An arginine on one helix of the target, a GAF domain-containing protein from Actinomycetospora, is the most distinctive residue of this site. It has a second arginine next to it, and a phenylalanine and several alanines nearby. The binder is a helical minibinder of 86 residues. All structures and binding effects described here are computed, and none is measured.

Target sequence: MPESGSSELLVQLARRCVAVFDVSAAAVLLVSPGEPVRVTAATSPGSHALASFASATETGPGVEALRTGAQVSSPHIDRDTVAWPGYGAAARRAGFRSAQALPLRSGRRVVGALYLFDIRTRSFDADQRALGQAIADDTTTAWIHYDSVSARARASR

Starting binder: SREEEDKLYNTLSELIKAGDFEGVEKVLDDHPDYLEHLLYDMKYLLIVFKQQGIITEEQLKEFKKIMKKYKKKNKKLKKKKKKKKK

Predicted starting complex, target first:
Amino acid sequence: MPESGSSELLVQLARRCVAVFDVSAAAVLLVSPGEPVRVTAATSPGSHALASFASATETGPGVEALRTGAQVSSPHIDRDTVAWPGYGAAARRAGFRSAQALPLRSGRRVVGALYLFDIRTRSFDADQRALGQAIADDTTTAWIHYDSVSARARASR
Amino acid sequence: SREEEDKLYNTLSELIKAGDFEGVEKVLDDHPDYLEHLLYDMKYLLIVFKQQGIITEEQLKEFKKIMKKYKKKNKKLKKKKKKKKK
Repeated sequence: MPESGSSELLVQLARRCVAVFDVSAAAVLLVSPGEPVRVTAATSPGSHALASFASATETGPGVEALRTGAQVSSPHIDRDTVAWPGYGAAARRAGFRSAQALPLRSGRRVVGALYLFDIRTRSFDADQRALGQAIADDTTTAWIHYDSVSARARASR
Repeated sequence: SREEEDKLYNTLSELIKAGDFEGVEKVLDDHPDYLEHLLYDMKYLLIVFKQQGIITEEQLKEFKKIMKKYKKKNKKLKKKKKKKKK
């Protein structure tokens, strides 16, 4: 793996999920101790902008996935925006009509979230949710391994 | 309405691209019932235009000051909305 292998893993996660699920775009958020939530990978300018907006305003399905450690669905953003009013408008401005957010987990710890955005309204069925989570979990495990080998310090145990 | 929200978004977009701080303040002042929505639109536009290199870091800092001012104004407006006559 190249020197930027941990970043490349997250870019590849986003790209693979776009291909596997036939969504329009994807973005990855990471939580680092003592730092703001950061967009670390995105497949398009629109997905980067929306994920950045959602992080900065602490709204939307990705922030909720970070908080709960569970997948969050927004299959029809226009109908789903009551809980996230600023998010719905921003998503519409970016051209997206649906989102699925998947937590990036290591055991019980949530280290980030994956957004899957679509220009269509859509739901993920149970098999798609399970596959998406399996891909996210495998990538998260690999990413944590790379990060620890790079001698990155973690918060105290 | 959604149509009015879209018109205001487009107006705000043009004013931000032009670096027209006073124009942005006027839009926010003129539309108190949309203020919270416009502040979110403004946040989104600033992210997009900074990414695209359309606005400078200095312009972004000035627009962020405006957002902070109007977030305070919005908080006051919400407190007084239900106490107005009629």

The arginine in question is target Arg93. At the start it meets Asp6 and Tyr9 from the binder's first helix, and Asp41 and Tyr44 from the third, which also runs across target Phe53. Substitutions are all in the binder, and each mutant is compared with the parent sequence, the best design up to that point.

## Mutant 1: Y9Q

Y9Q is predicted to be strongly deleterious. Binder Tyr9 lies against target Arg93, and with glutamine the binder cannot be placed reliably. An aromatic ring offers arginine a broad, electron-rich face, which an amide probably cannot replace.

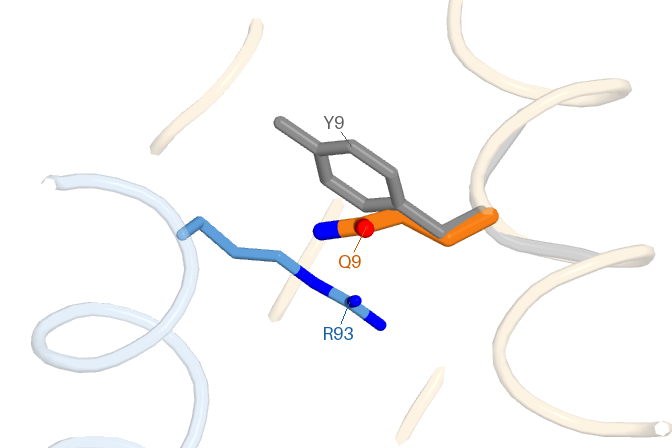
Y9Q laid onto the parent's pose near target Arg93, with the old side chain gray, the new one orange and target residues blue. Only one of the repeated predictions is pictured each time, with dashes for its possible hydrogen bonds; the text follows the consensus of the predictions, so the two can differ.

## Mutant 2: Y9E

The prediction for Y9E is also strongly deleterious. Glutamate could in principle pair with target Arg93, yet no dependable complex emerges. Opposite charge seems a poor replacement for the ring.

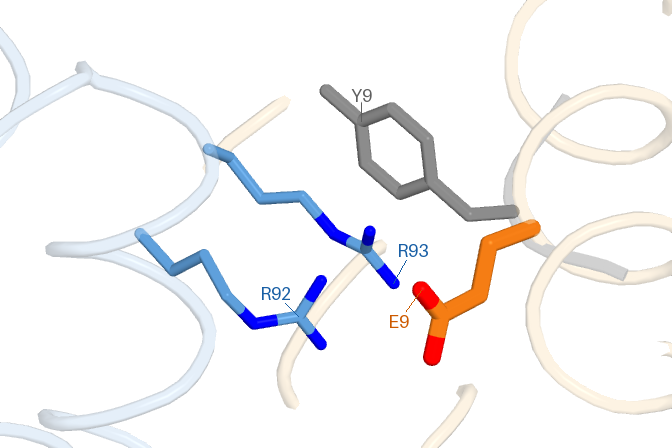
Y9E laid onto the parent's pose, with target Arg92 and Arg93.

## Mutant 3: I54A

I54A is predicted to be severely deleterious, leaving the binding mode uncertain. Binder Ile54 sits in a loop and makes no persistent contact with the target, so contacts do not explain the loss. It may support the binder's own fold.

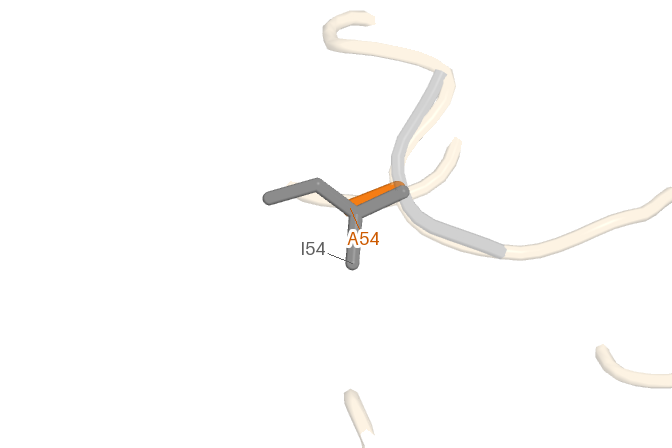
I54A laid onto the parent's pose, with no target residue near enough to draw.

## Mutant 4: E5R

For E5R, the predicted effect is strongly deleterious. Binder Glu5, on the first helix, only grazes target Arg92 and Arg93, but the mutant has no trustworthy placement. Reversing the charge beside these arginines plausibly turns attraction into repulsion.

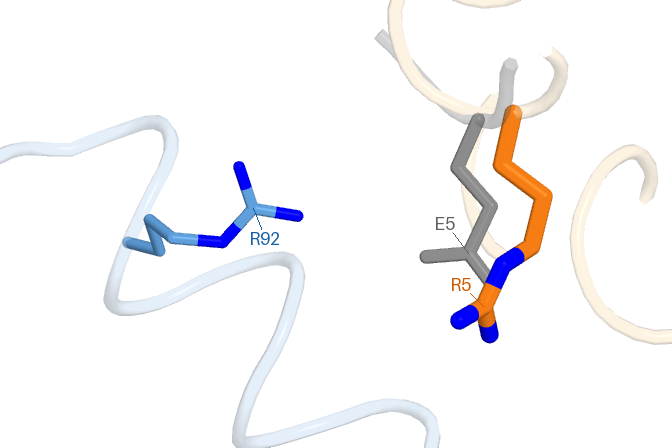
E5R laid onto the parent's pose, with target Arg92.

## Mutant 5: E5Q

E5Q is likewise predicted to be highly deleterious, and the complex is poorly defined. Glutamine keeps glutamate's approximate shape without its charge, which suggests that the negative charge itself matters near the target's arginines.

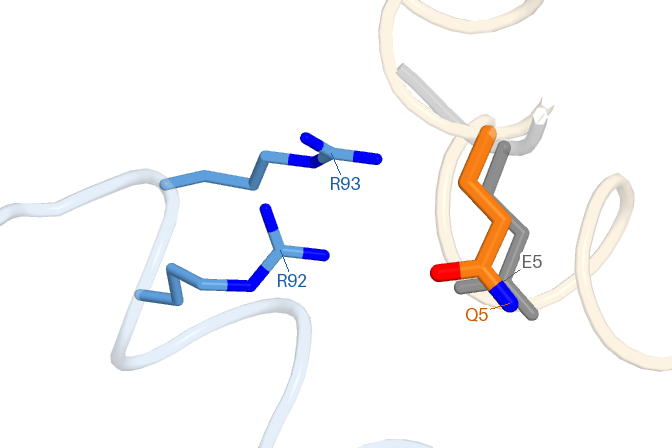
E5Q laid onto the parent's pose, with target Arg92 and Arg93.

## Mutant 6: Q52E

Q52E is predicted to be beneficial. Neither glutamine nor glutamate at this third-helix position touches the target consistently, but neighboring binder Gln51 gains close contact with target His48, its hydrogen-bond partner at the start. The gain may be indirect, through a small shift of the helix or a better charge match to the site. Q52E joins the parent sequence.

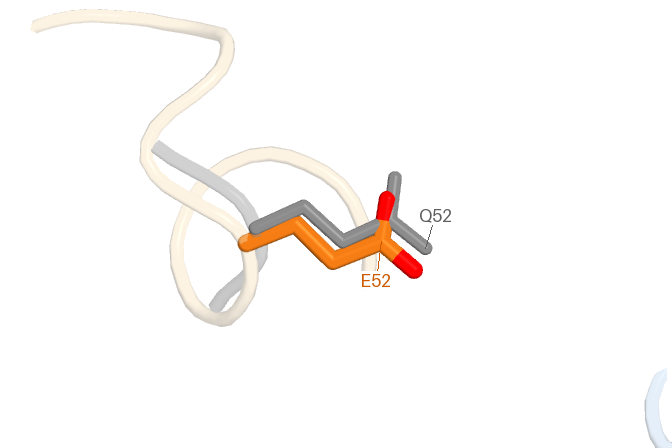
Close-up of Q52E, with no target residue near enough to draw.

## Mutant 7: Y44F

A strongly deleterious effect is predicted for Y44F. Binder Tyr44 nestles among target Ala49, Phe53, Ala90, Arg93 and Ala94, whereas the phenylalanine mutant cannot be positioned with confidence. Only the hydroxyl is removed, so the pocket appears to need a polar tip on the ring.

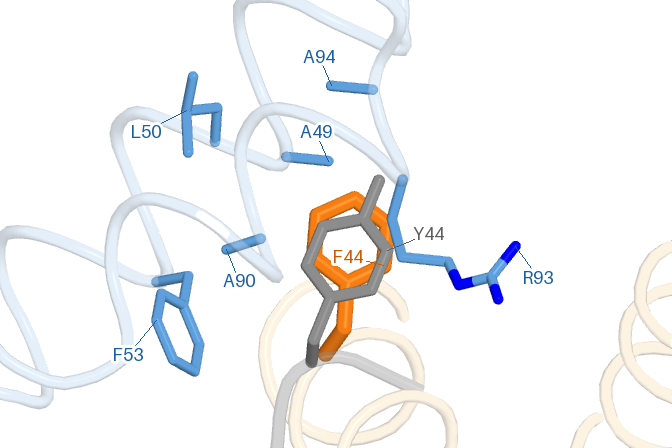
Close-up of Y44F among target Ala49, Leu50, Phe53, Ala90, Arg93 and Ala94.

## Mutant 8: Y9Q

On the parent sequence carrying Q52E, Y9Q is again predicted to be strongly deleterious. The ring against target Arg93 is gone and the pose is unreliable, so Glu52 does not compensate.

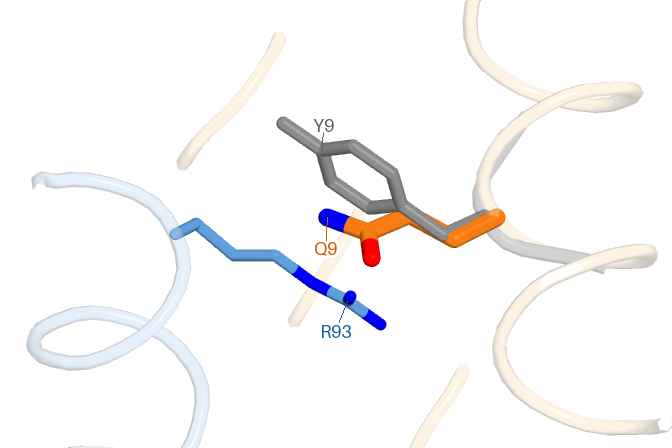
Y9Q laid onto the updated parent's pose, with target Arg93.

## Mutant 9: F21K

F21K is predicted to be roughly neutral. This position on the binder's second helix has no lasting contact with the target as either residue, which may be why so large a chemical change is tolerated. The parent sequence keeps Phe21.

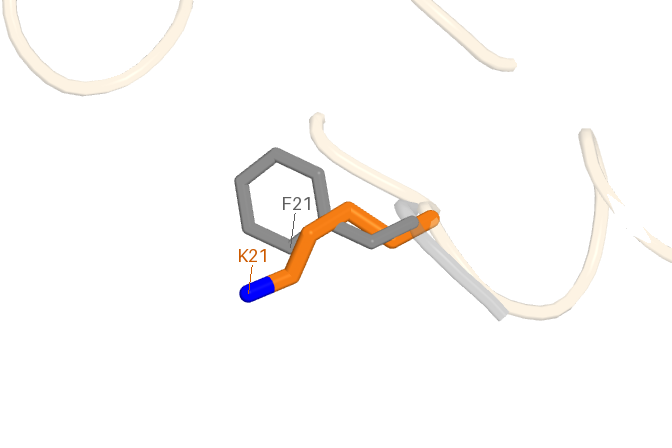
Close-up of F21K, with no target residue near enough to draw.

## Mutant 10: E5Y

The predicted effect of E5Y is severely deleterious. A ring might stack with target Arg92 or Arg93, but no credible arrangement results. As with glutamine, the missing negative charge is the likely cause.

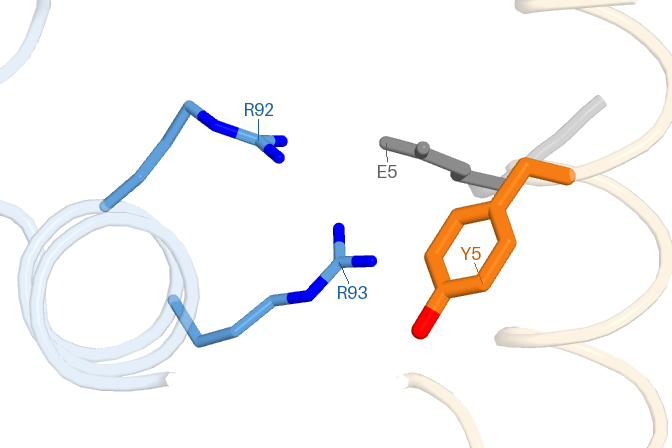
E5Y laid onto the parent's pose, with target Arg92 and Arg93.

## Mutant 11: E5K

E5K is predicted to be strongly deleterious too, with no well-defined complex. Lysine brings positive charge toward the target's arginines. Every replacement tried for binder Glu5 removes the acid, and all fare badly despite its marginal contact.

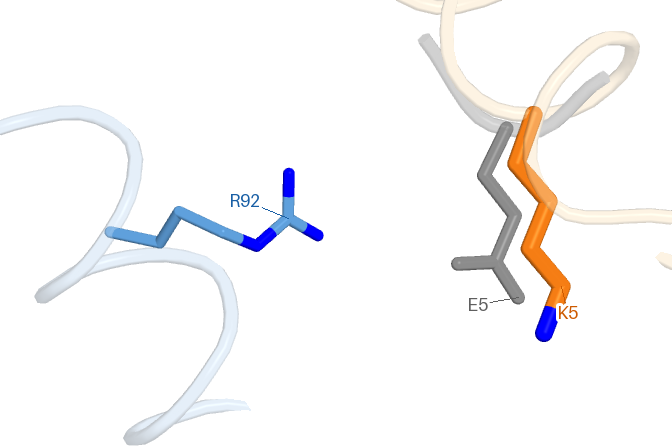
E5K laid onto the parent's pose, with target Arg92.

## Mutant 12: Y44L

Y44L comes out as highly deleterious in the prediction, and the binder's placement becomes doubtful. Leucine is hydrophobic but lacks tyrosine's reach and hydroxyl, so it probably cannot fill the pocket between target Phe53 and Arg93 in the same way.

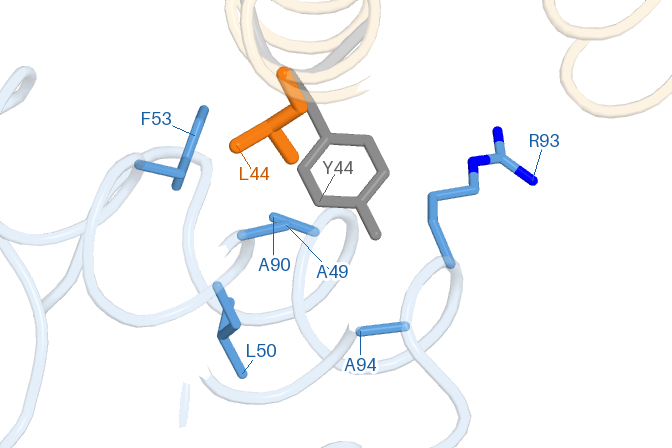
Y44L laid onto the parent's pose, among target Ala49, Leu50, Phe53, Ala90, Arg93 and Ala94.

## Mutant 13: Y9L

Y9L is predicted to be severely deleterious. Leucine offers target Arg93 a nonpolar surface without a flat ring, and no convincing pose is found. Hydrophobicity alone seems insufficient here.

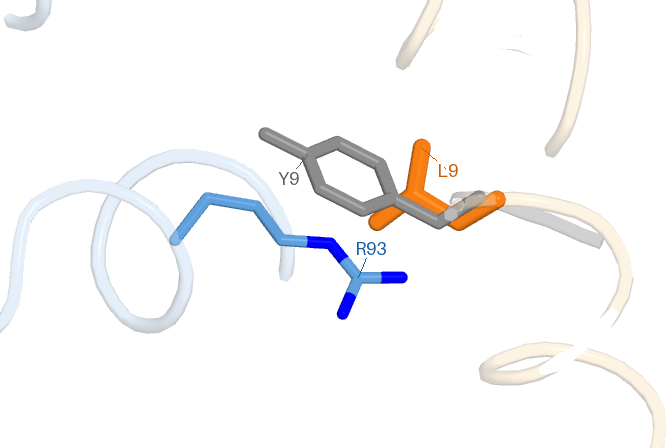
Y9L laid onto the parent's pose, with target Arg93.

## Mutant 14: K43D

K43D is predicted to be deleterious. Binder Lys43, on the third helix, rests against target Phe53 and Thr57, and aspartate keeps the same partners. The likely difference is chemical: lysine can present its hydrocarbon stem, while aspartate holds a charge close to a largely nonpolar patch.

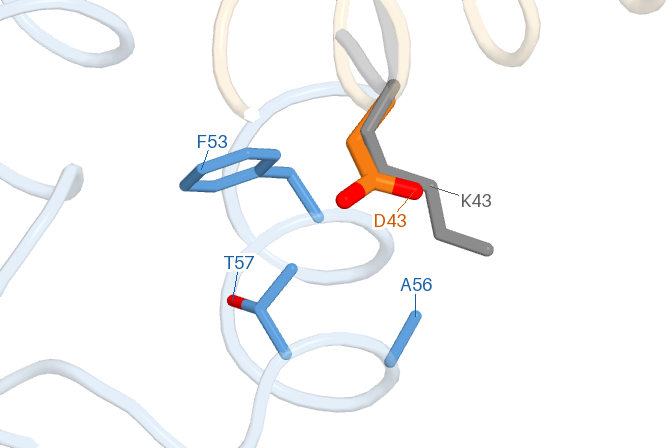
Close-up of K43D beside target Phe53, Ala56 and Thr57.

## Mutant 15: D6E

The prediction for D6E is deleterious. Binder Asp6 forms salt bridges with target Arg92 and Arg93, but glutamate retains only the one to Arg93. The extra methylene presumably moves the carboxylate out of position to share both.

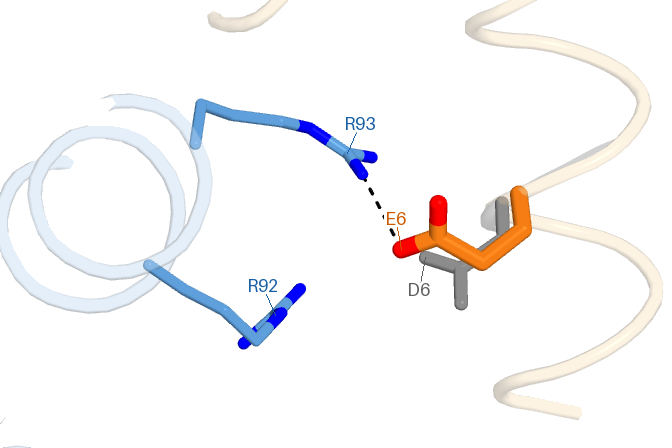
Close-up of D6E with target Arg92 and Arg93.

## Mutant 16: Y9K

With Y9K, the predicted outcome is strongly deleterious and the binding mode is unresolved. Lysine removes the ring and sets a like charge beside target Arg93. Since uncharged and acidic replacements also fare badly, loss of the tyrosine ring is the simplest shared explanation.

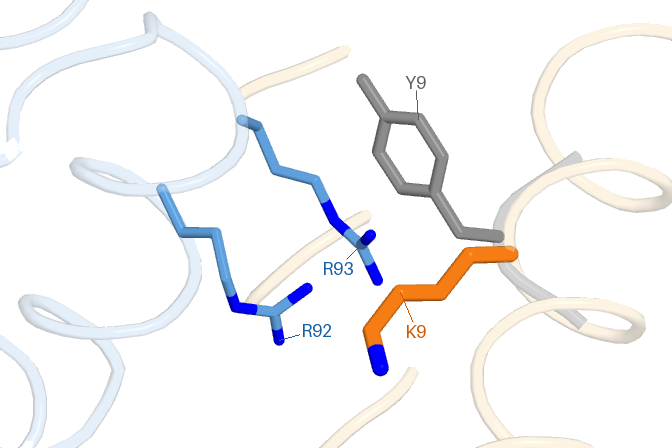
Y9K laid onto the parent's pose, with target Arg92 and Arg93.

## Mutant 17: K43V

K43V is predicted to be beneficial. Valine touches target Phe53 and Thr57, just as lysine does, but is compact and wholly nonpolar. Taken with the aspartate result, this suggests that the patch prefers hydrocarbon to charge. K43V is carried into the parent sequence.

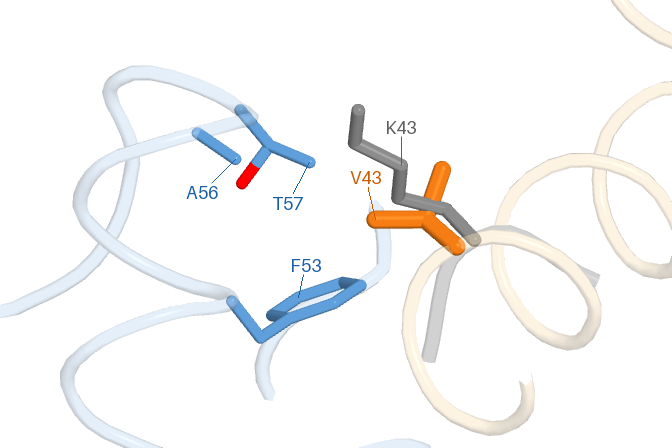
Close-up of K43V beside target Phe53, Ala56 and Thr57.

## Mutant 18: Y40W

Y40W is predicted to be deleterious. Both rings at this third-helix position contact target Phe53 and Thr57 and the loop residues Pro85 and Gly86, so the contacts leave the loss unexplained. The bulkier indole may simply fit less well. Tyr40 stays.

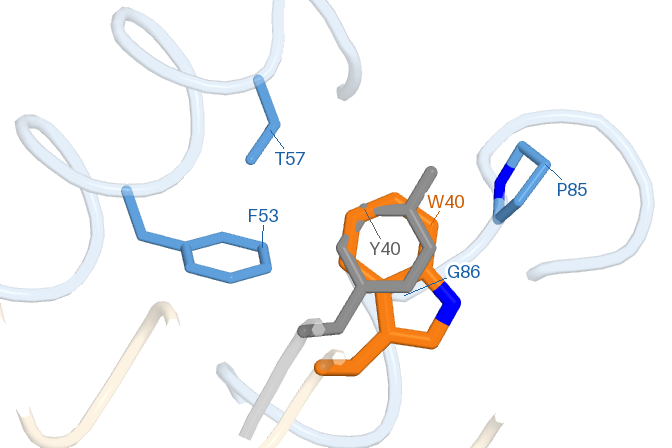
Close-up of Y40W with target Phe53, Thr57, Pro85 and Gly86.

## The resulting design

The best design overall is Q52E+K43V. It is predicted to be far better than the starting binder, and its interface is modelled with confidence.

Final binder: SREEEDKLYNTLSELIKAGDFEGVEKVLDDHPDYLEHLLYDMVYLLIVFKQEGIITEEQLKEFKKIMKKYKKKNKKLKKKKKKKKK

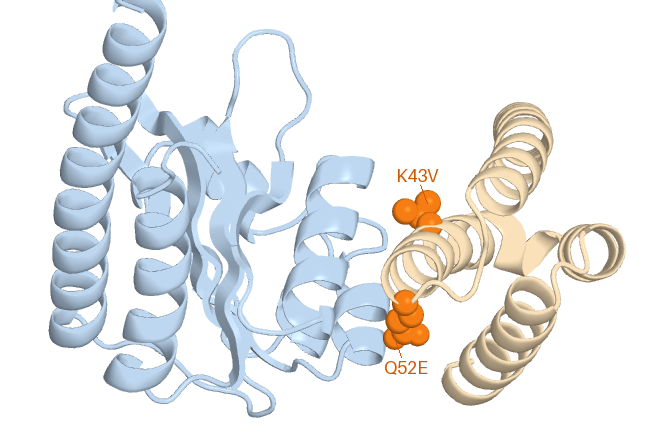
The final complex, with the target pale blue, the binder pale orange and the side chains changed by Q52E+K43V as orange spheres.

## What the target wants

Around target Arg92 and Arg93, the predictions favor acids and tyrosine rings. Binder Asp6 bridges both arginines and does better than the longer glutamate. Asp41, never varied, also pairs with Arg93. Tyr9 supplies a ring against Arg93, and Glu5 appears to contribute negative charge from the margin.

Around target Phe53, the predictions favor well-fitted aromatic and nonpolar side chains: tyrosine at binder position 40, valine at 43 and tyrosine at 44. In the final model Tyr44 hydrogen-bonds to the backbone of target Ala94, which may explain why phenylalanine and leucine cannot stand in. Binder Ile47 covers target Ala49, Ser52 and Phe53, and Gln51 hydrogen-bonds to His48, though neither is tested by substitution.

Away from direct contact, the predictions favor glutamate at binder position 52 and keeping Ile54. They weigh against removing the acid at 5, lengthening it at 6, replacing Tyr9 or Tyr44, enlarging the ring at 40, and putting charge, especially aspartate, at 43.